# Antibody Fv design against a plasmid stabilization protein

Target, a plasmid stabilization protein from Candidatus Gottesmanbacteria: MRIFLSSSYIRAYKRKIRKNSQRAVTIKEKIKVFQTNPTNPILSLHKLKDEKQDVWSFSLERNLRILFVHIPEGVLFIHIGTHDEVY

Starting Fv, with heavy and light chains each numbered sequentially: VH: EVQLVESGGGLVQPGGSLRLSCAASGFTIDDYRIHWVRQAPGKGLEWLGEIVAELDITDYADSVKGRFTISADTSKNTAYLQMNSLRAEDTAVYYCARSKINQIFSYFDYWGQGTLVTVSS VL: DIQMTQSPSSLSASVGDRVTITCRASQDISKWLAWYQQKPGKAPKLLIYSASSLQSGVPSRFSGSGSGTDFTLTISSLQPEDFATYYCQQYRTLPYTFGQGTKVEIK

Predicted structure:
């Protein structure tokens, strides 16, 4: 599964790891789990309710998630943050 | 100003190992995919693999999967190609190149000068 | 994997000639094709991306056309610095694949 990153994801990611090198390590580890098996229970993968577009999320930490959409070439990461930050 | 410089090429025996470096300047590798492409003497170009350095996301061509490993050190703005179990057919000039991380369909806008790897007994 | 086939493998031409090189993909790649120029002992240099878009700094005598499976690179008036090998490359799907190259030589 090939992973693509939106500009909006990249900006949010850089803010989330600022002065937090351990978080960057945690994110890399969870992305590797996602690549190997996106349905691994530790990721709590689910589709977001009430989205007109099929947006999915998986867990990085207790209150940090990646949002993505499926595209023909793989998956596109569109956001990273708490659920409230998406709103 | 944008520059990629490969290093670490040389003569190595079959079965041996070699590590190549791709040092970037004029841009940060965080915002790009870094690719490795090789060219055997008098032959065409073969894509070997890529890395998204910031997230350690890699993809490989089947011809090198399991033998070659791409890595990166964003603090040194450098990508690496670890080549193991080398064979005579791995003899080539090895290039690194970049593509934009946020494009689904992306081409190689800058290439390094290449470093020669010779695998010979 | 998508195979890329270039024609001709080599050609001889004079300064001022119009040169046409073709590239055929084994599958539909839409417009996701690049052209590179490579001189002996040098790295490839991007000329054309998205089949027909001219890279910044590349002379306007270079043009590309095509979509789907059939693509063409044209040099409208060959210059001394254009003697080189030209490669097409698809970037629609992994693995990225290149044509075998077309060597343009001085007549």
């Amino acid at each position: 599964m090939r992973i693509f990153l939106s500009s909006s994801y990249i900006r949010a990611y850089k803010r989330k790891i600022r002065k937090n090198s351990q978080r960057a390590v945690t994110i890399k580890e969870k992305i590797k789990v996602f690549q190997t098996n996106p349905t691994n229970p530790i990721l709590s993968l689910h589709k977001l309710k009430d989205e007109k577009q099929d947006v999915w999320s998986f867990s990085l930490e207790r209150n940090l998630r990646i949002l993505f959409v499926h595209i023909p070439e793989g998956v596109l990461f569109i956001h990273i943050g708490t659920h409230d930050e998406v709103y | 100003e944008v520059q990629l410089v490969e290093s670490g090429g040389g003569l190595v025996q079959p079965g041996g190992s070699l590590r190549l470096s791709c040092a970037a300047s004029g841009f940060t590798i965080d915002d790009y995919r870094i690719h490795w492409v090789r060219q055997a003497p008098g032959k065409g170009l073969e894509w070997l693999g890529e890395i998204v350095a910031e997230l350690d996301i890699t993809d490989y061509a089947d011809s090198v999967k399991g033998r070659f490993t791409i890595s990166a050190d964003t603090s040194k703005n450098t990508a690496y190609l670890q080549m193991n179990s080398l064979r005579a057919e791995d003899t080539a000039v090895y290039y690194c190149a970049r593509s934009k991380i946020n494009q689904i369909f992306s081409y190689f806008d800058y290439w390094g000068q290449g470093t020669l790897v010779t695998v010979s007994s | 994997d998508i195979q890329m086939t270039q024609s001709p493998s080599s050609l001889s031409a004079s300064v001022g000639d119009r040169v046409t090189i073709t590239c055929r993909a084994s599958q539909d790649i839409s417009k996701w094709l690049a052209w590179y120029q490579q001189k002996p002992g040098k790295a490839p240099k991007l000329l054309i991306y998205s089949a027909s878009s001219l890279q910044s700094g590349v002379p306007s005598r270079f043009s590309g056309s095509g979509s789907g499976t059939d693509f063409t690179l044209t040099i409208s008036s060959l210059q001394p610095e254009d003697f080189a090998t030209y490669y097409c490359q698809q970037y629609r799907t992994l693995p990225y694949t290149f044509g075998q190259g077309t060597k343009v030589e001085i007549k």

All structures and binding effects described here were predicted by computation rather than measured.

## 1. Heavy I101L + light L94E

Heavy I101, in CDR-H3, rested against target L5 and I10, while light L94, in CDR-L3, lay along target R2. Taken together, the substitutions were predicted to bind much less tightly than the starting design, which remained the working design. No reliable complex emerged. A carboxylate at light 94 may have been costly near heavy E50, which already paired with target R2, but the two substitutions were not separated.

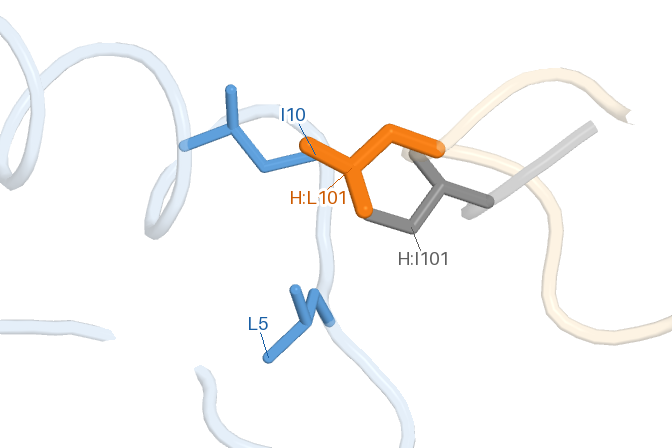
Heavy I101L beside target L5 and I10, with the old side chain gray, the new one orange and target residues blue. Each close-up shows one of several predicted models, with close polar atoms joined by dashes; the text follows the consensus of the predictions, so the two can differ.

## 2. Light R92N + Y96W

In CDR-L3, R92 formed a salt bridge with target E73, and Y96 hydrogen-bonded to target R2. I read the pair as a predicted loss for binding, and it was dropped. Light N92 only grazed target E73, and light W96 leaned on target R2 without the hydrogen bond. The heavy T58 backbone gained a bond to target Q35, which apparently could not offset these and other lost contacts.

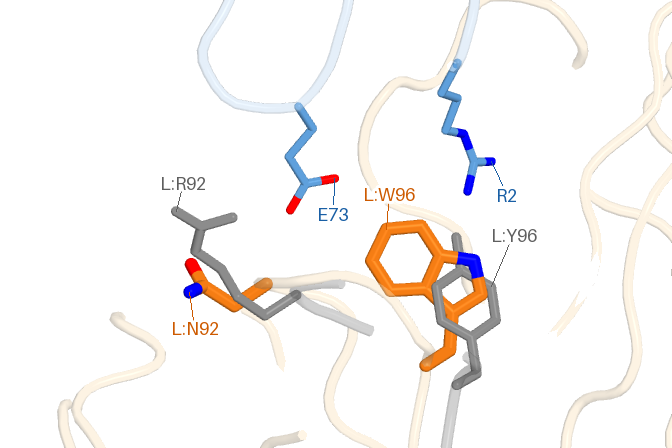
Light Y96W and R92N with target R2 and E73.

## 3. Heavy D56T + light Y96N

Heavy D56, in CDR-H2, lay against target K32 and paired with its charge; light Y96 bonded to target R2. Predicted binding strength fell far below that of the working design, which was kept. The complex could not be modelled with confidence. Threonine cannot form a salt bridge, and asparagine lacks tyrosine's reach, so either could have contributed.

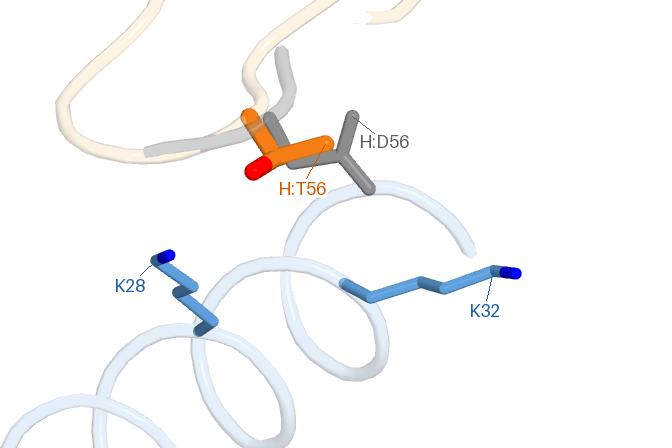
Heavy D56T near target K28 and K32.

## 4. Heavy D59N + N102D

Heavy D59, in CDR-H2, only brushed target R2, while heavy N102, in CDR-H3, hydrogen-bonded to target S7. This variant was predicted to bind more tightly and became the working design. Heavy D102 kept the bond, heavy N59 lightly touched target M1, R2 and Q35, and the heavy T58 backbone bonded to target Q35. Target S7 lies near the start of a helix, where negative charge is often favorable, although neither substitution could be credited alone.

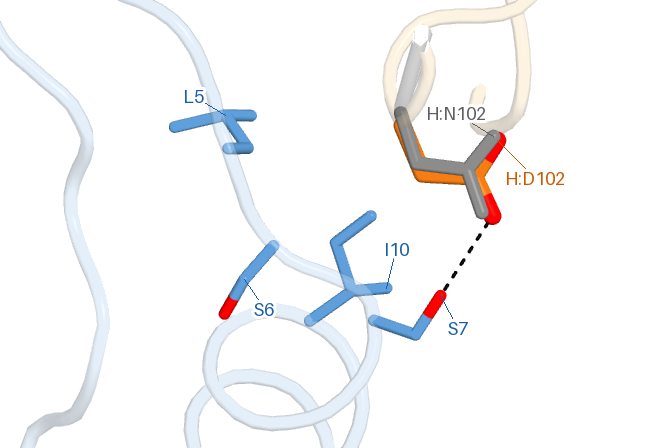
Heavy N102D with target L5, S6, S7 and I10.

## 5. Heavy I57V + Y107R

Heavy I57, in CDR-H2, sat against target I3 and I31; heavy Y107, in CDR-H3, had no lasting target contact. The pair amounted to a loss in predicted binding and was discarded. The shorter heavy V57 retained only target I3, and heavy D56 lost its packing against target K32. Heavy R107 made no stable contact, but its positive charge may have been unwelcome near this basic target.

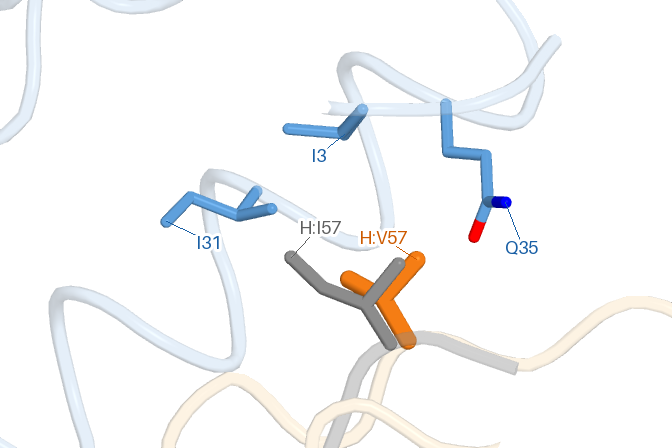
Heavy I57V with target I3, I31 and Q35.

## 6. Heavy E54S + I57V

In CDR-H2, E54 lay against target Y13 and hydrogen-bonded to it, while I57 touched target I3 and I31. Computed binding strength rose above that of the working design, and both substitutions were carried forward. Heavy S54 met target Y13 without the bond, and heavy V57 contacted target I3 and Q35. Heavy L55 moved from target L5 and Y13 to I3 and F77. The smaller side chains probably let the loop settle differently against this hydrophobic surface.

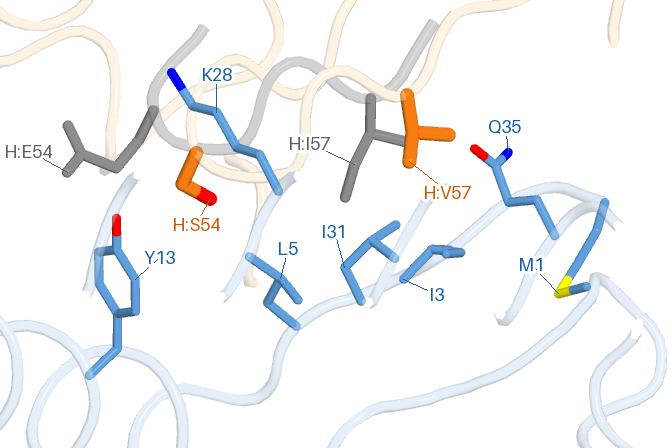
Heavy I57V and E54S among target I3, L5, Y13, I31 and Q35.

## 7. Heavy S54E + light R92K

Heavy S54 rested on target Y13, and light R92 held the salt bridge to target E73. Together, the substitutions were expected to bind far less tightly than the working design and were not kept. Heavy E54 regained hydrogen bonding to target Y13, but heavy L55 returned to target L5 and Y13, leaving I3 and F77. Light K92 scarcely reached target E73. Either the reversed loop packing or the missing salt bridge could have been responsible.

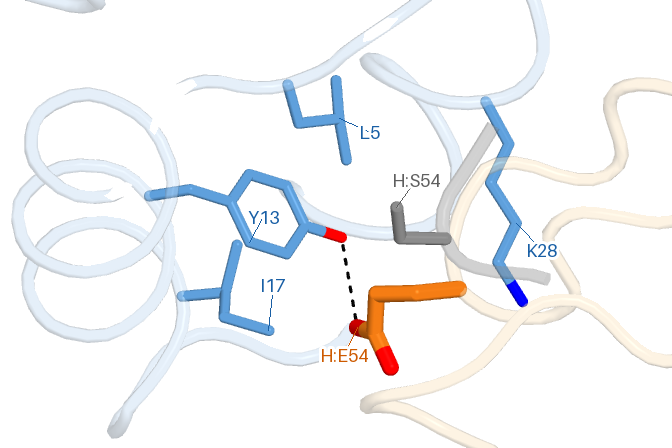
Heavy S54E with target L5, Y13, I17 and K28.

## 8. Heavy D102S + light R92K

Heavy D102 hydrogen-bonded to target S7, and light R92 paired with target E73. As I see it, the predicted effect on binding was about neutral, so the working design stood. Heavy S102 only skimmed target L5, S7 and I10, and light K92 lost steady contact. Neither polar interaction therefore looked essential, which pointed to heavy S54E as the likelier cause of the loss in variant 7.

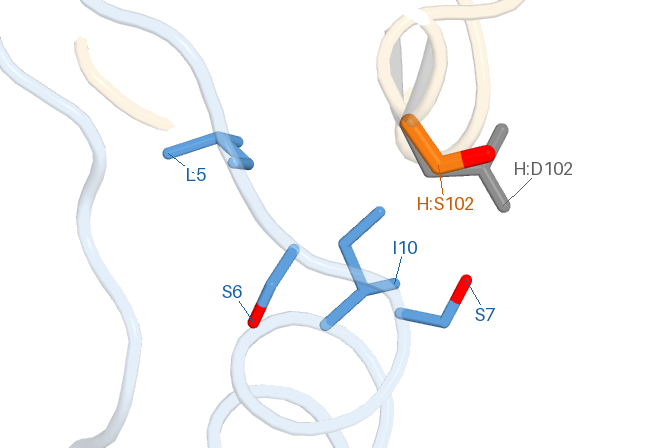
Heavy D102S with target L5, S6, S7 and I10.

## 9. Heavy I29L + I101L

Heavy I29, in CDR-H1, had no persistent target contact, and heavy I101 lay against target L5. Binding was predicted to be stronger, and this variant became the working design. Heavy L29 stayed off the target, and heavy L101 still met target L5. Heavy D102 gained packing against target S7, while heavy R33 lost its packing against target R2. These small shifts did not explain the gain, but leucine's acceptance here cast suspicion on light L94E in variant 1.

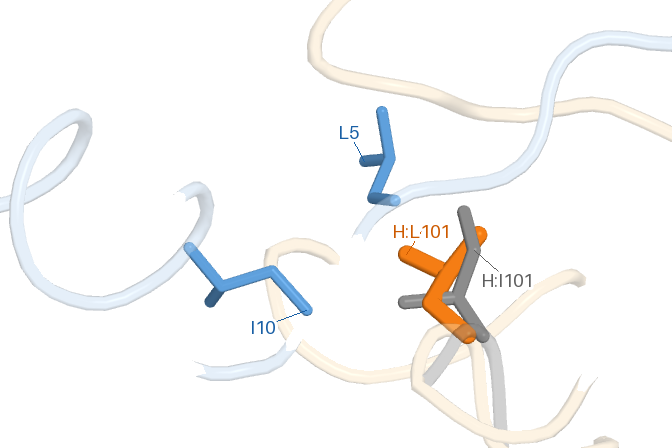
Heavy I101L beside target L5 and I10.

## 10. Heavy S54R + F105M

Heavy S54 touched target Y13, and heavy F105, in CDR-H3, lay against target E73. In combination, the substitutions were predicted to bind much more weakly and were set aside. No dependable binding arrangement was found. Arginine may have been too large for the site or repelled by nearby target lysines, while flexible methionine may have replaced the aromatic ring poorly.

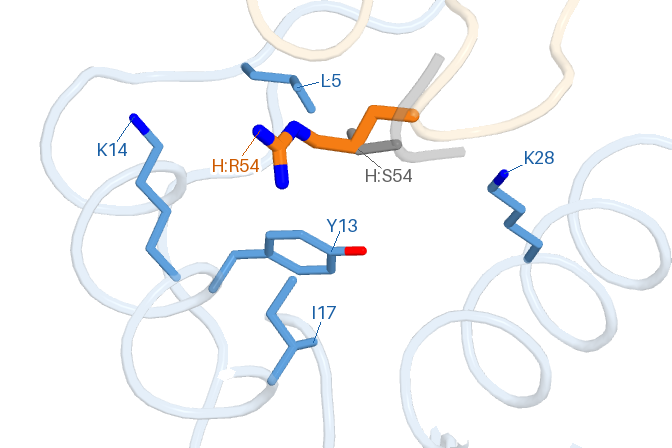
Heavy S54R with target L5, Y13, K14, I17 and K28.

## 11. Heavy D30N + S54E

Heavy D30, in CDR-H1, made glancing contact with target I10, Y13 and K14; heavy S54 rested on target Y13. I took the result as a large predicted loss for binding, and the working design stayed. Heavy N30 lost contact, and heavy E54 again bonded to target Y13. The Fv shifted, breaking the heavy E50 salt bridge to target R2 and the heavy R33 bond to the target I3 backbone. As in variant 7, glutamate appeared to favor a poorer overall fit despite its extra hydrogen bond.

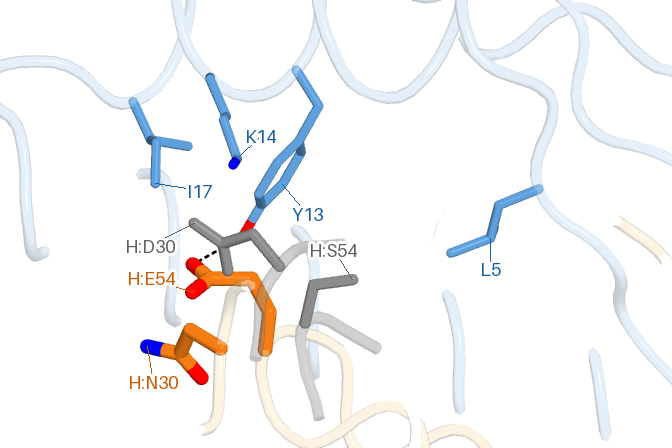
Heavy S54E and D30N with target L5, Y13, K14 and I17.

## 12. Heavy N59G + light Y96F

Heavy N59 brushed target M1 and R2, and light Y96 hydrogen-bonded to target R2. Modelled binding strength was lower than for the working design, which was retained. Heavy G59 made no steady contact, and light F96 touched target R2 but had no hydroxyl to bond with. CDR-H3 also rearranged: L101 gained a backbone hydrogen bond with target L5, while I104 left target F4 and I71. Together with variants 2 and 3, this suggested that the tyrosine hydroxyl mattered, though it was never removed alone.

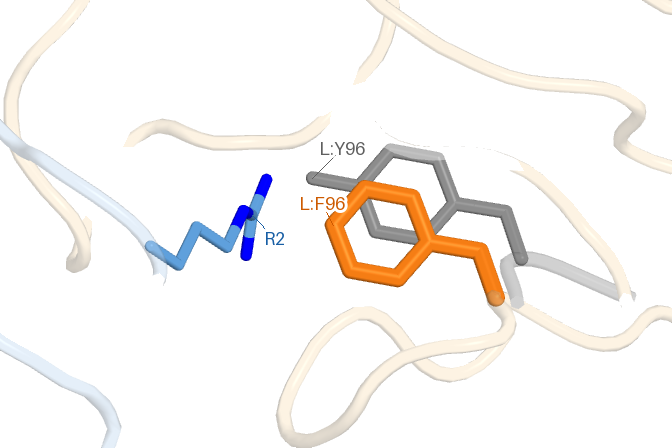
Light Y96F beside target R2.

## 13. Heavy T28N + R33K

In CDR-H1, T28 grazed target K14, and R33 bonded to the target I3 backbone despite lying near the like-charged target R2. This variant was expected to bind far less tightly and was not carried forward. Neither new residue held a contact, and the Fv shifted, losing the heavy E50 salt bridge to target R2. Lysine kept the charge, so arginine's reach and hydrogen-bonding geometry were probably what the target strand needed.

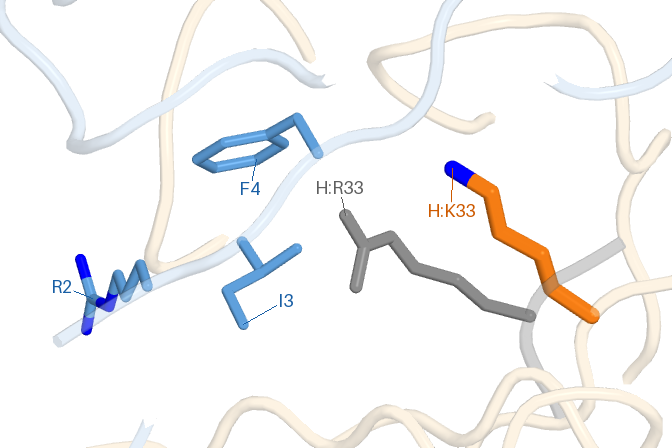
Heavy R33K with target R2, I3 and F4.

## 14. Heavy R33I + D102L

Heavy R33 bonded to the target I3 backbone, and heavy D102 sat against target S7. The pair was a large setback for predicted binding, leaving the working design unchanged. The models gave no trustworthy complex. Isoleucine removed the charge repulsion but could not supply the hydrogen bond, and leucine may have suited the polar site at target S7 poorly.

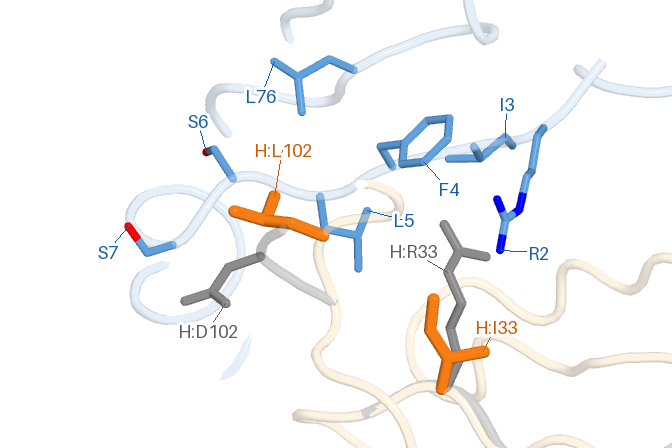
Heavy D102L and R33I, laid onto the earlier design's pose, with target R2, I3, F4, L5, S6 and S7.

## 15. Heavy T28N + D30S

Heavy T28 lightly touched target K14, and heavy D30 skimmed target I10, Y13 and K14. Predicted binding strength came out below that of the working design, and the variant was dropped. Neither replacement kept a steady contact. Removing negative charge near target K14 may have mattered, as may a change in the shape of CDR-H1.

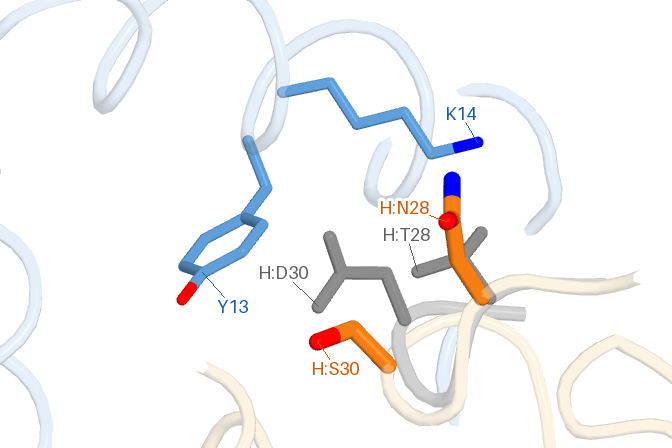
Heavy D30S and T28N near target Y13 and K14.

## What the predictions favored

Variant 9 was the best overall, with a confidently modelled interface and far stronger predicted binding than the starting design. It carried heavy I29L + E54S + I57V + D59N + I101L + N102D and an unchanged light chain.

Final Fv: VH: EVQLVESGGGLVQPGGSLRLSCAASGFTLDDYRIHWVRQAPGKGLEWLGEIVASLDVTNYADSVKGRFTISADTSKNTAYLQMNSLRAEDTAVYYCARSKLDQIFSYFDYWGQGTLVTVSS VL: DIQMTQSPSSLSASVGDRVTITCRASQDISKWLAWYQQKPGKAPKLLIYSASSLQSGVPSRFSGSGSGTDFTLTISSLQPEDFATYYCQQYRTLPYTFGQGTKVEIK

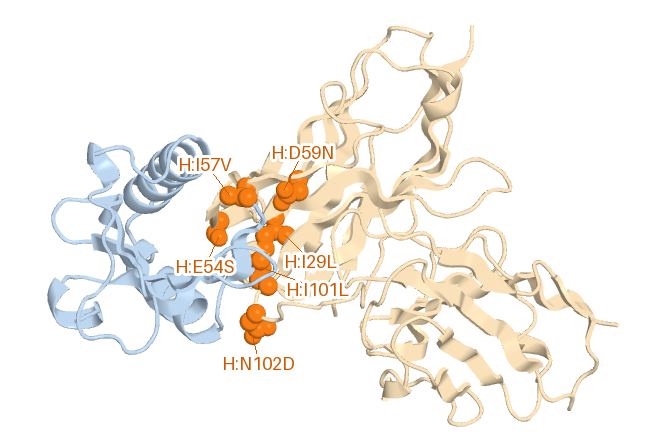
The final complex, with the target pale blue, the binder pale orange and side chains that differ from the start as orange spheres.

The predictions favored polar anchors on the target's N-terminal strand: arginine at heavy 33 for the I3 backbone, and heavy E50 and light Y96 for R2. Around them, they favored hydrophobic packing, with heavy L55 on target I3, I31 and F77, heavy L101 on target L5, and heavy I104 on target F4 and I71. A small serine at heavy 54 suited target Y13, alongside heavy V57 against target Q35. Acidic heavy D30, D31 and D56 complemented the target's lysines, with heavy D31 bridging to target K14. Heavy 102 accepted small polar residues, and the light R92 salt bridge appeared dispensable.

Since every variant paired two substitutions, these preferences remained inferences. The predictions argued against long charged side chains at heavy 54, replacing heavy R33 or light Y96, removing acidic residues near the target's lysines, and placing glutamate at light 94.